Designing a minibinder for a cupin barrel domain

The target is a Cupin 2 conserved barrel domain-containing protein from Gammaproteobacteria. Its site consists mainly of strands and their connecting loops, with a helix alongside.

Target sequence: MTIEELEADWSRRGFSFGIGIIKANDGIKEAVHDDVNELVLMESGEYEFTLGGKTFLQEGNVEVLIPVGTTHSIKNLGAKDSKIYYGYKPK

Starting binder, 86 residues: GFTVEVLPSDLSLEEALDEAERRARAAGPGSIQIFIIPQVIDDDDGFSVFVFRPERDVFRLLNTFETEEEAREYVERYIEEEERRR

Computed backbone of the complex, before any changes:
């Protein structure tokens, strides 16, 4: 799926669309959003997610739904920086 | 072998992950357990597919779908591929 197709898909579903970077061996610190549901998709690679107090592994190119109020963190386990696509939809 | 369970849709994400972990640990080391976890948010549903492999003692999120039907079809394909790998 191209970036344009991803943005169109998320827009159809009511989500915004942004692009960010997750640095190698680093990540997004523990966060929570009180007012939005969130979609994330990281480009290819390996990641460690914490969602709702549970930690699990995930390959990139897989969409993750983070419901409003869900504590989450993401760690890039790879040796290279990677792109993250993220979108928010108000509750 | 494999087990496949769809968790109740009225659980929060944390509750669903706790329940999946409880069931996986109660089942013991004999099989690969696959969980389809429904999450309802306003007008959208998400169906996340997690796998637990006893030898790894960790969950892995395999994919997320808009419908339960898509998630179940994915799980069938996943099992077929895993059986080909032995």
């Amino acid at each position: 799926m191209t970036i344009e197709e991803l943005e169109a898909d998320w827009s159809r579903r009511g989500f915004s669309f942004g692009i960010g970077i997750i640095k190698a061996n680093d990540g997004i610190k523990e966060a929570v959003h009180d007012d939005v549901n969130e979609l994330v998709l990281m480009e290819s690679g390996e990641y460690e997610f914490t969602l709702g107090g549970k930690t699990f592994l995930q390959e990139g190119n897989v969409e993750v739904l983070i419901p409003v109020g869900t504590t989450h963190s993401i760690k890039n386990l790879g040796a290279k920086d990677s792109k993250i696509y993220y979108g928010y939809k108000p509750k | 072998g494999f087990t496949v369970e769809v968790l109740p849709s009225d659980l929060s994400l944390e509750e669903a992950l706790d329940e999946a972990e409880r069931r996986a640990r109660a089942a013991g080391p004999g099989s690969i357990q696959i969980f389809i976890i429904p999450q309802v948010i306003d007008d959208d549903d998400g169906f996340s597919v997690f796998v637990f492999r006893p030898e790894r003692d960790v969950f892995r999120l395999l994919n997320t779908f808009e419908t339960e039907e898509e998630a179940r079809e994915y799980v069938e394909r996943y099992i077929e591929e895993e059986e080909r790998r032995r």

Every structure and binding effect here comes from computation, and none from measurement. Each design edits the parent, the best binder so far, and is compared with it. Edited positions always belong to the binder.

1. Which direction does binding move with D to R at position 42 and L to T at position 61? Prediction: Sharply downward. In the parent, binder L61 on strand 4 rests against target F56, Q58 and V64 and pairs its backbone with target L57, while loop residue D42 touches target K91. The variant has no reliable placement. Threonine offers less nonpolar surface and arginine may repel the lysine, so either could be responsible.

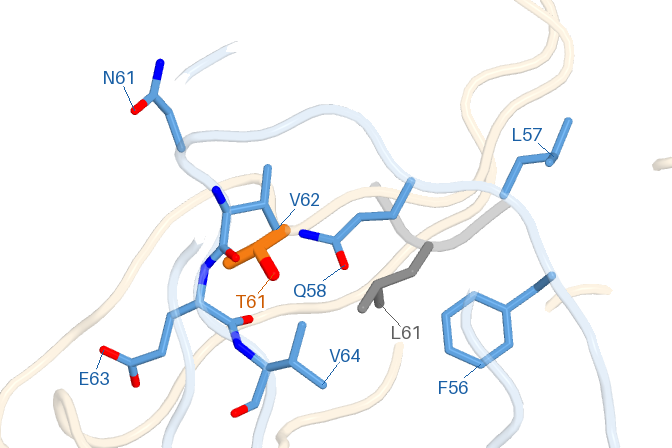
L to T at position 61, overlaid on the parent's pose near target F56, L57, Q58 and V64, with the old side chain gray, the new one orange and target residues blue. Only one of the repeated predictions is pictured each time, with dashes for its possible hydrogen bonds; the text goes by what most predictions agree on, which may be fewer bonds.

2. If L to T at position 17 and E to N at position 21 were made, would binding suffer? Prediction: Yes, severely. Both sit on helix 1 and meet target K54, L17 by packing and E21 through a salt bridge. The edits remove bulk and negative charge together, which plausibly explains why the model cannot settle on a complex.

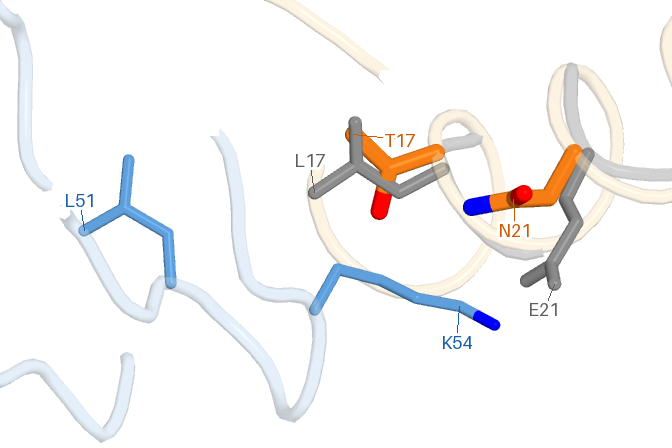
L to T at position 17 and E to N at position 21, overlaid on the parent's pose by target L51 and K54.

3. Evaluate D to Y at position 42 with F to Y at position 59: better binder, worse binder, or equivalent? Prediction: Worse binder. D42 lies against target K91, and F59 on strand 4 hydrogen-bonds to target L57, backbone to backbone. Tyrosine could keep that bond in principle, but the variant's placement is too uncertain to reveal a cause.

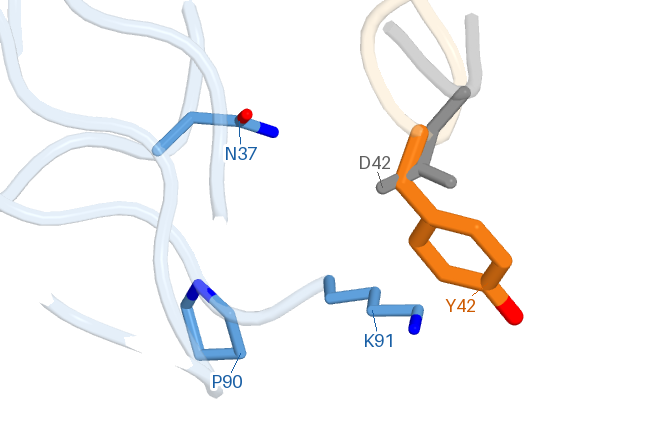
D to Y at position 42, with target N37, P90 and K91.

4. How would S to L at position 48, D to G at 57, T to S at 64 and Y to F at 74 change engagement with the target? Prediction: They strengthen it greatly. L48 on strand 3 now grazes target E63, and S64 on strand 4 keeps threonine's hydrogen bond to that residue's backbone. Positions 57 and 74 make no lasting contact before or after. Elsewhere, binder D44 gains a salt bridge to target R13, while binder E66 loses its bridge to target R12 and some packing disappears. No single edit can take the credit, and all four enter the new parent.

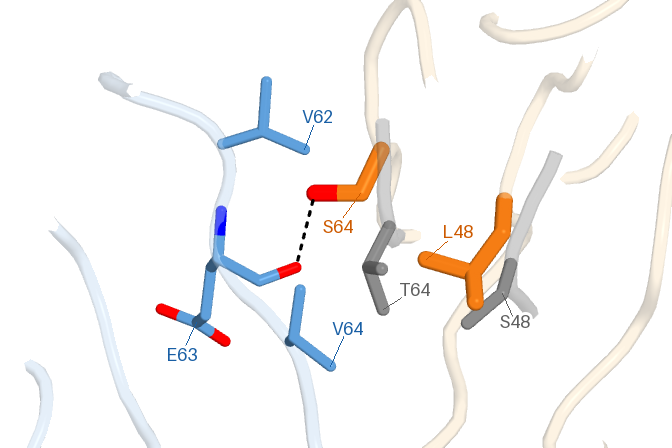
T to S at position 64 and S to L at position 48, with target V62, E63 and V64.

5. Should D to E at position 18 with L to N at position 61 be avoided? Prediction: Yes, binding drops. On helix 1, D18 forms a salt bridge with target K54, which the longer E18 only brushes. N61 hydrogen-bonds to target Q58 but gives up leucine's contacts with target F56 and V62 and the backbone pairing with L57. The binder shifts, suggesting that the new polar bonds are a poor trade.

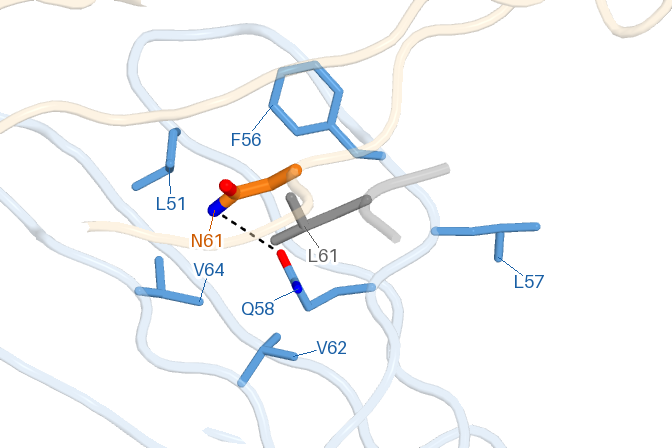
L to N at position 61, with target F56, L57, Q58 and V62.

6. Does the variant with L to T at position 48, F to W at 50, N to D at 63 and S to T at 64 weaken or strengthen the association? Prediction: Weakens it. T48 loses a light touch on target E63. W50 on strand 3 still meets target F56, D63 still skims target V62, and T64 keeps the hydrogen bond. These small differences do little to explain the decline.

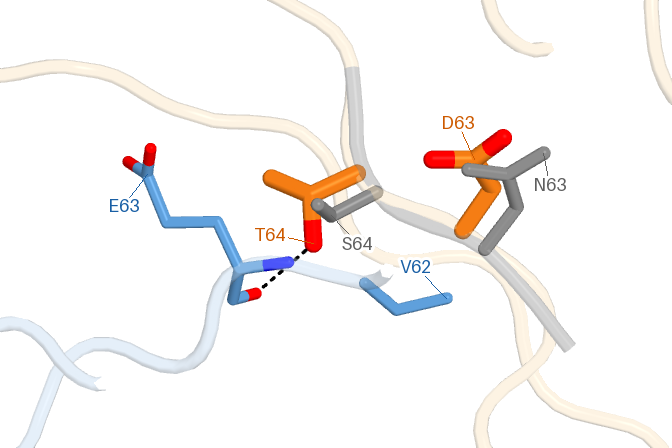
S to T at position 64 and N to D at position 63, with target V62 and E63.

7. Which way does binding move with E to D at position 14 and R to S at position 60? Prediction: Steeply downward. E14 on helix 1 leans on target G52. R60 on strand 4 lies against target L57 and forms salt bridges with target E46 and E59. Both replacements are shorter and may lose packing, though no trustworthy complex emerges to confirm this.

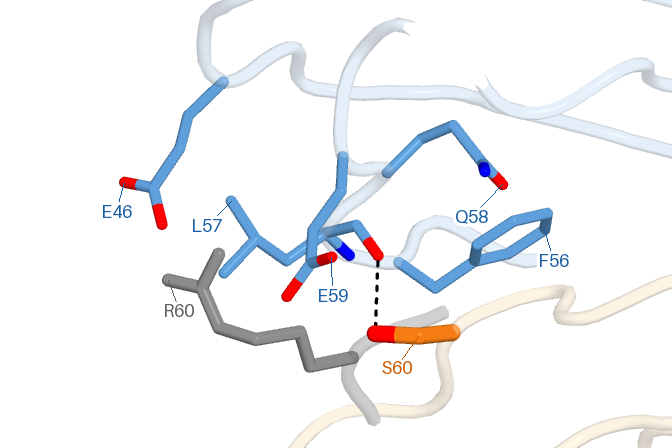
R to S at position 60, with target E46, L57 and E59.

8. If N to K at position 63 and S to T at position 64 were made, would binding suffer? Prediction: Yes, badly. The parent's N63 skims target V62, and S64 bonds to the backbone of target E63. The variant finds no dependable pose. Threonine makes that same bond in earlier designs, so suspicion leans toward the long, charged lysine, although it is never tried alone.

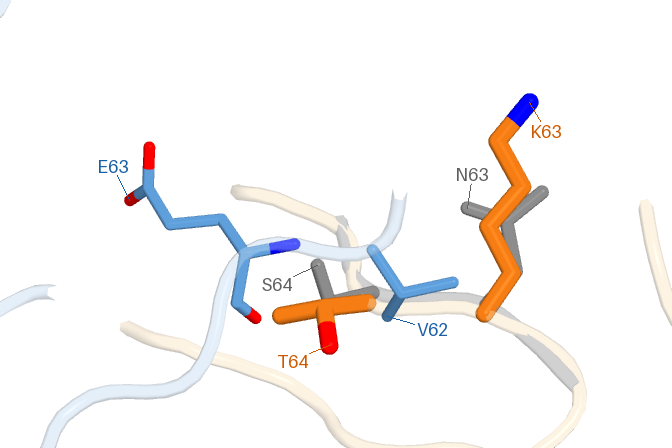
S to T at position 64 and N to K at position 63, overlaid on the parent's pose by target V62 and E63.

9. Is the binder better, worse or equivalent with E to K at position 14, L to I at 17, I to H at 41 and F to L at 50? Prediction: Much worse. K14, I17 and L50 keep their predecessors' partners. On strand 2, however, H41 hardly reaches target L65 and P67, where isoleucine packs, and binder L61 loses target F56. Poorer coverage of these nonpolar residues is a likely contributor.

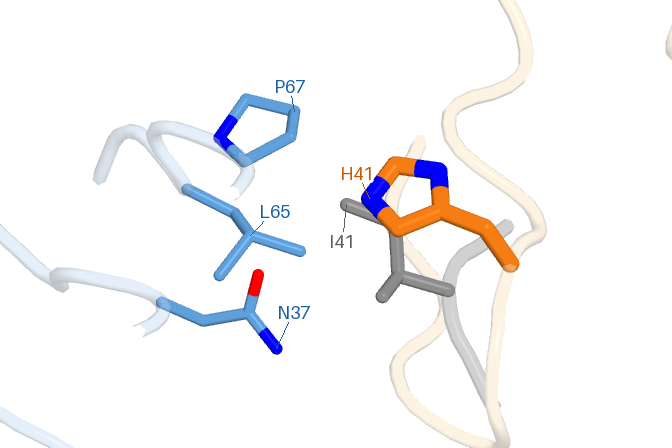
I to H at position 41, with target N37, L65 and P67.

10. How would L to Q at position 13, E to I at 21, F to D at 50 and L to F at 62 change engagement? Prediction: They weaken it greatly. In the parent, L13 meets target L51, E21 pairs with target K54, F50 rests on target F56 and L62 grazes target V62. The variant cannot be placed reliably. Putting a charge against an aromatic ring and removing a salt bridge are both plausible costs.

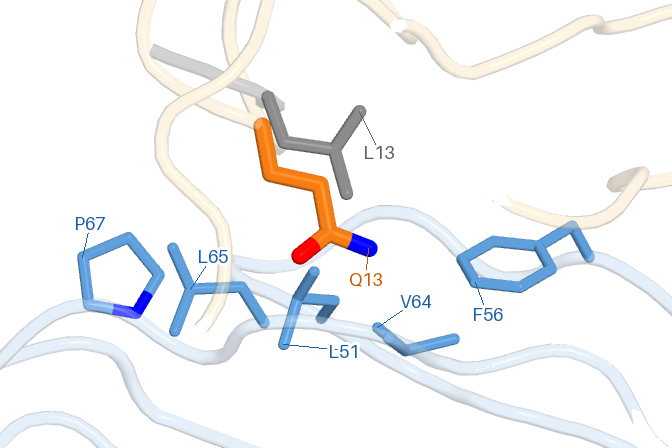
L to Q at position 13, overlaid on the parent's pose near target L51, F56 and P67.

11. Should D to E at position 18, I to A at 41, F to I at 50 and L to Y at 62 be avoided? Prediction: Yes, binding drops heavily. E18 again loses the salt bridge to target K54. The smaller A41 leaves target L65 and P67, and I50 leaves target F56, while Y62 still only grazes target V62. The binder shifts and F59 loses its backbone pairing with target L57, perhaps because the nonpolar supports have shrunk.

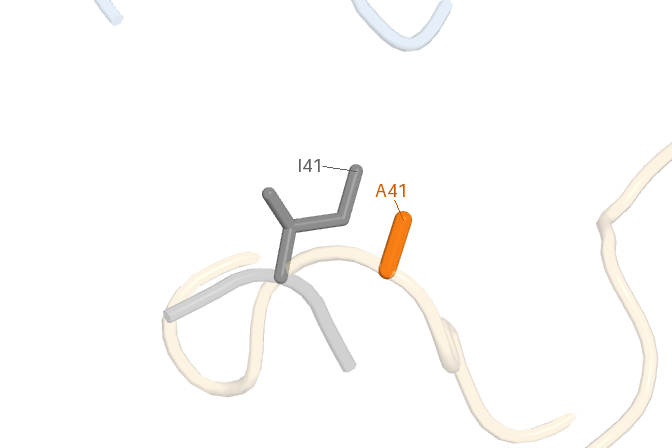
I to A at position 41, with the parent overlaid on the new pose and no target residue near enough to draw.

12. Does E to N at position 14 with F to Y at position 59 weaken or strengthen the association? Prediction: Weakens it greatly. E14 normally touches target G52 and F59 pairs with target L57, but the variant's pose is unresolved. Both designs containing Y59 fare poorly, which casts doubt on the added hydroxyl without isolating it.

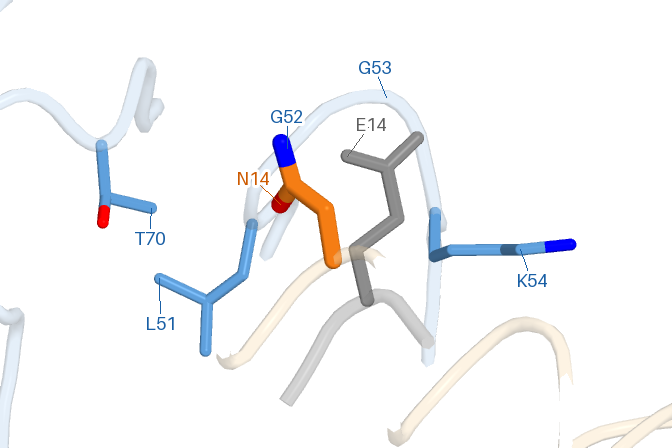
E to N at position 14, with target G52, G53 and K54.

13. Which direction does binding move with G to R at position 46 and N to G at position 63? Prediction: Upward. Glycine 46 on strand 3 has no lasting contact, whereas arginine reaches target E63 to form a salt bridge. That pairing may outweigh its closeness to the positive target R13. Binder G63 skims target V62 as asparagine does, and could also contribute. Both edits pass into the new parent.

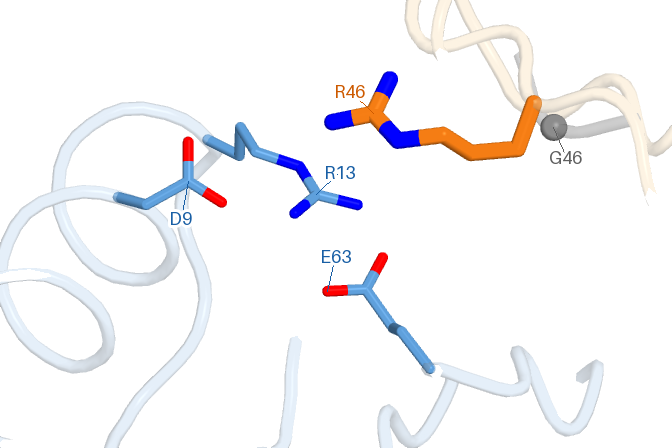
G to R at position 46, with target D9, R13 and E63.

14. If S to I at position 31 and D to E at position 42 were made, would binding suffer? Prediction: No, it would hold about steady. Loop position 31 stays clear of the target. D42 bridges to target K89 in this parent, and E42 only brushes it, so that bridge appears dispensable. The parent is retained.

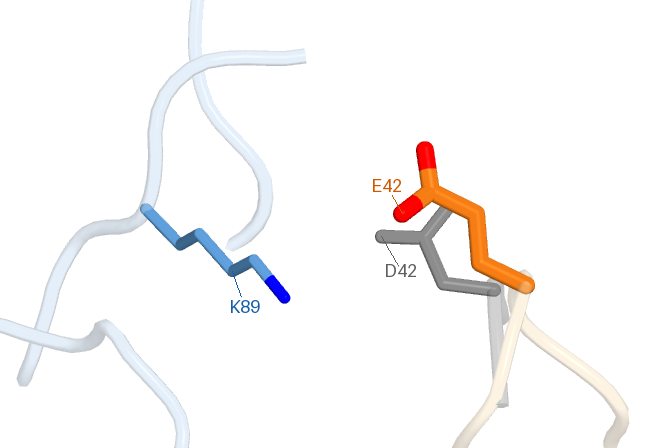
D to E at position 42, with target K89.

15. Evaluate I to L at position 41 with R to D at position 46: better, worse or equivalent? Prediction: Worse. L41 keeps target L65 and adds target N37, but D46 replaces the salt bridge to target E63 with like charges side by side. That repulsion is a reasonable suspect, though binder Q39 on strand 2 also loses its hydrogen bond to the backbone of target L65.

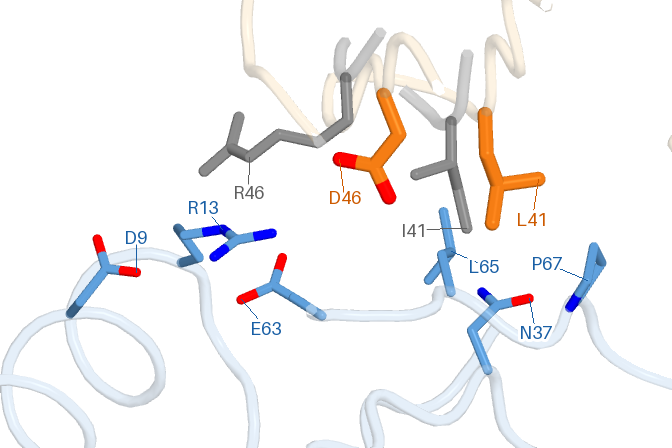
R to D at position 46 and I to L at position 41, with target R13, N37, E63 and L65.

16. How would E to A at position 14 and R to E at position 60 change engagement? Prediction: They leave it roughly unchanged, and the parent stays. A14 keeps target G52 but loses K54. E60 gives up the salt bridges to target E46 and E59 and sits near the latter's like charge, yet still packs against target L57. That packing may matter more than charge, which would also fit the result with the short serine in design 7.

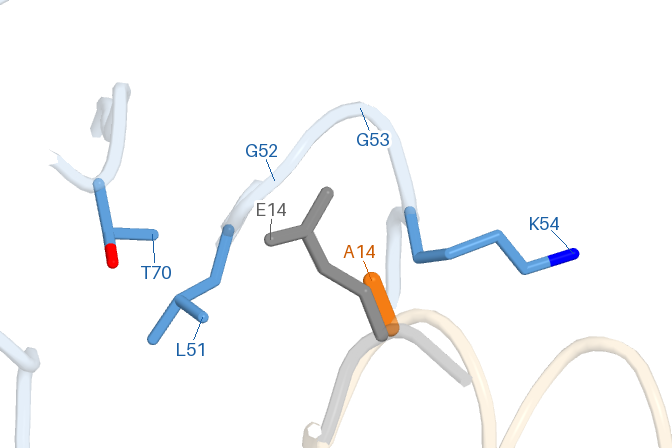
E to A at position 14, with target G52, G53 and K54.

17. Should L to A at position 13 with F to W at position 52 be avoided? Prediction: No, the pair boosts binding. A13 on helix 1 keeps only a light touch on target L51, and position 52 on strand 3 has no lasting contact with either ring. Elsewhere, binder V58 gains packing on target F56 and S64 regains its bond to the backbone of target E63. The benefit may be indirect, since the edited residues' own contacts do not explain it. Both edits are carried forward.

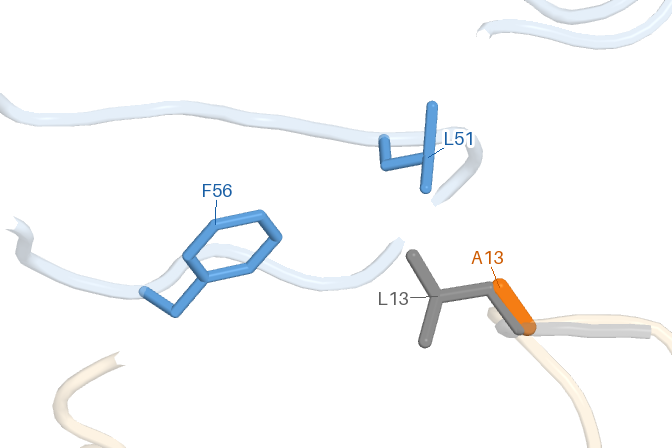
L to A at position 13, with target L51 and F56.

18. Does R to I at position 46 with V to R at position 58 weaken or strengthen the association? Prediction: Weakens it greatly. I46 trades the salt bridge to target E63 for packing on target L65. On strand 4, R58 keeps target L57 and gains a bridge to target E48, but loses valine's contact with target F56. Binder Q39 also stops packing on L65. The new contacts apparently fail to repay the losses.

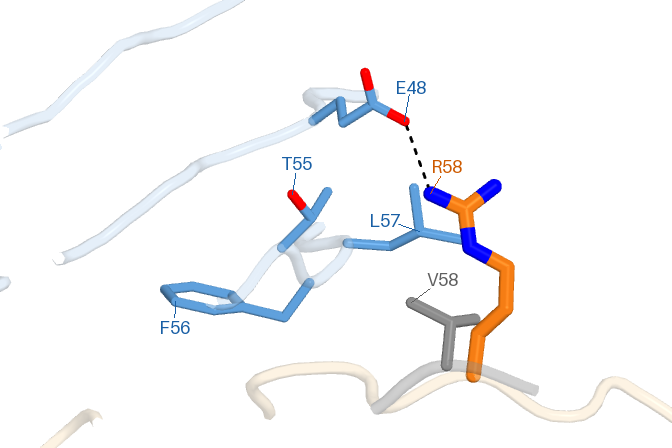
V to R at position 58, with target E48, F56 and L57.

The best binder overall is design 17, which also carries the edits of designs 4 and 13. It is predicted to bind far better than the start, with a confidently modelled interface.

Final sequence: GFTVEVLPSDLSAEEALDEAERRARAAGPGSIQIFIIPQVIDDDDRFLVFVWRPERGVFRLLGSFETEEEAREFVERYIEEEERRR

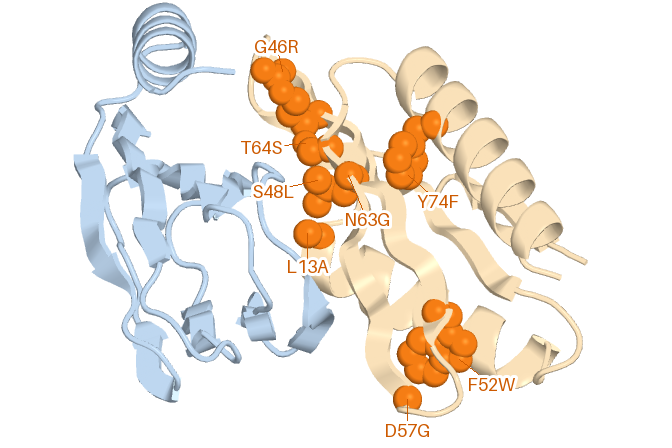
The whole final complex, with the target pale blue, the binder pale orange and side chains that differ from the start as orange spheres.

What does this target want? The predictions favor a binder strand that pairs with the backbone of target L57 through F59 and L61, while nonpolar L17, F50, V58 and L61 gather around target F56. Target L65 suits a bulky aliphatic residue at binder position 41 and a hydrogen bond from Q39. Target K54 suits binder D18 and E21, with the shorter acid preferred at 18. Binder R46 and S64 engage target E63 through its charge and its backbone respectively, and binder D44 pairs with target R13. The salt bridges from binder positions 42 and 60 look less important.

Because the edits come in groups, the cautions are inferences. The predictions weigh against polar residues at binder positions 17, 41 and 61, smaller side chains at 50, tyrosine at 59, lysine at 63, and giving up the positive charge at 46.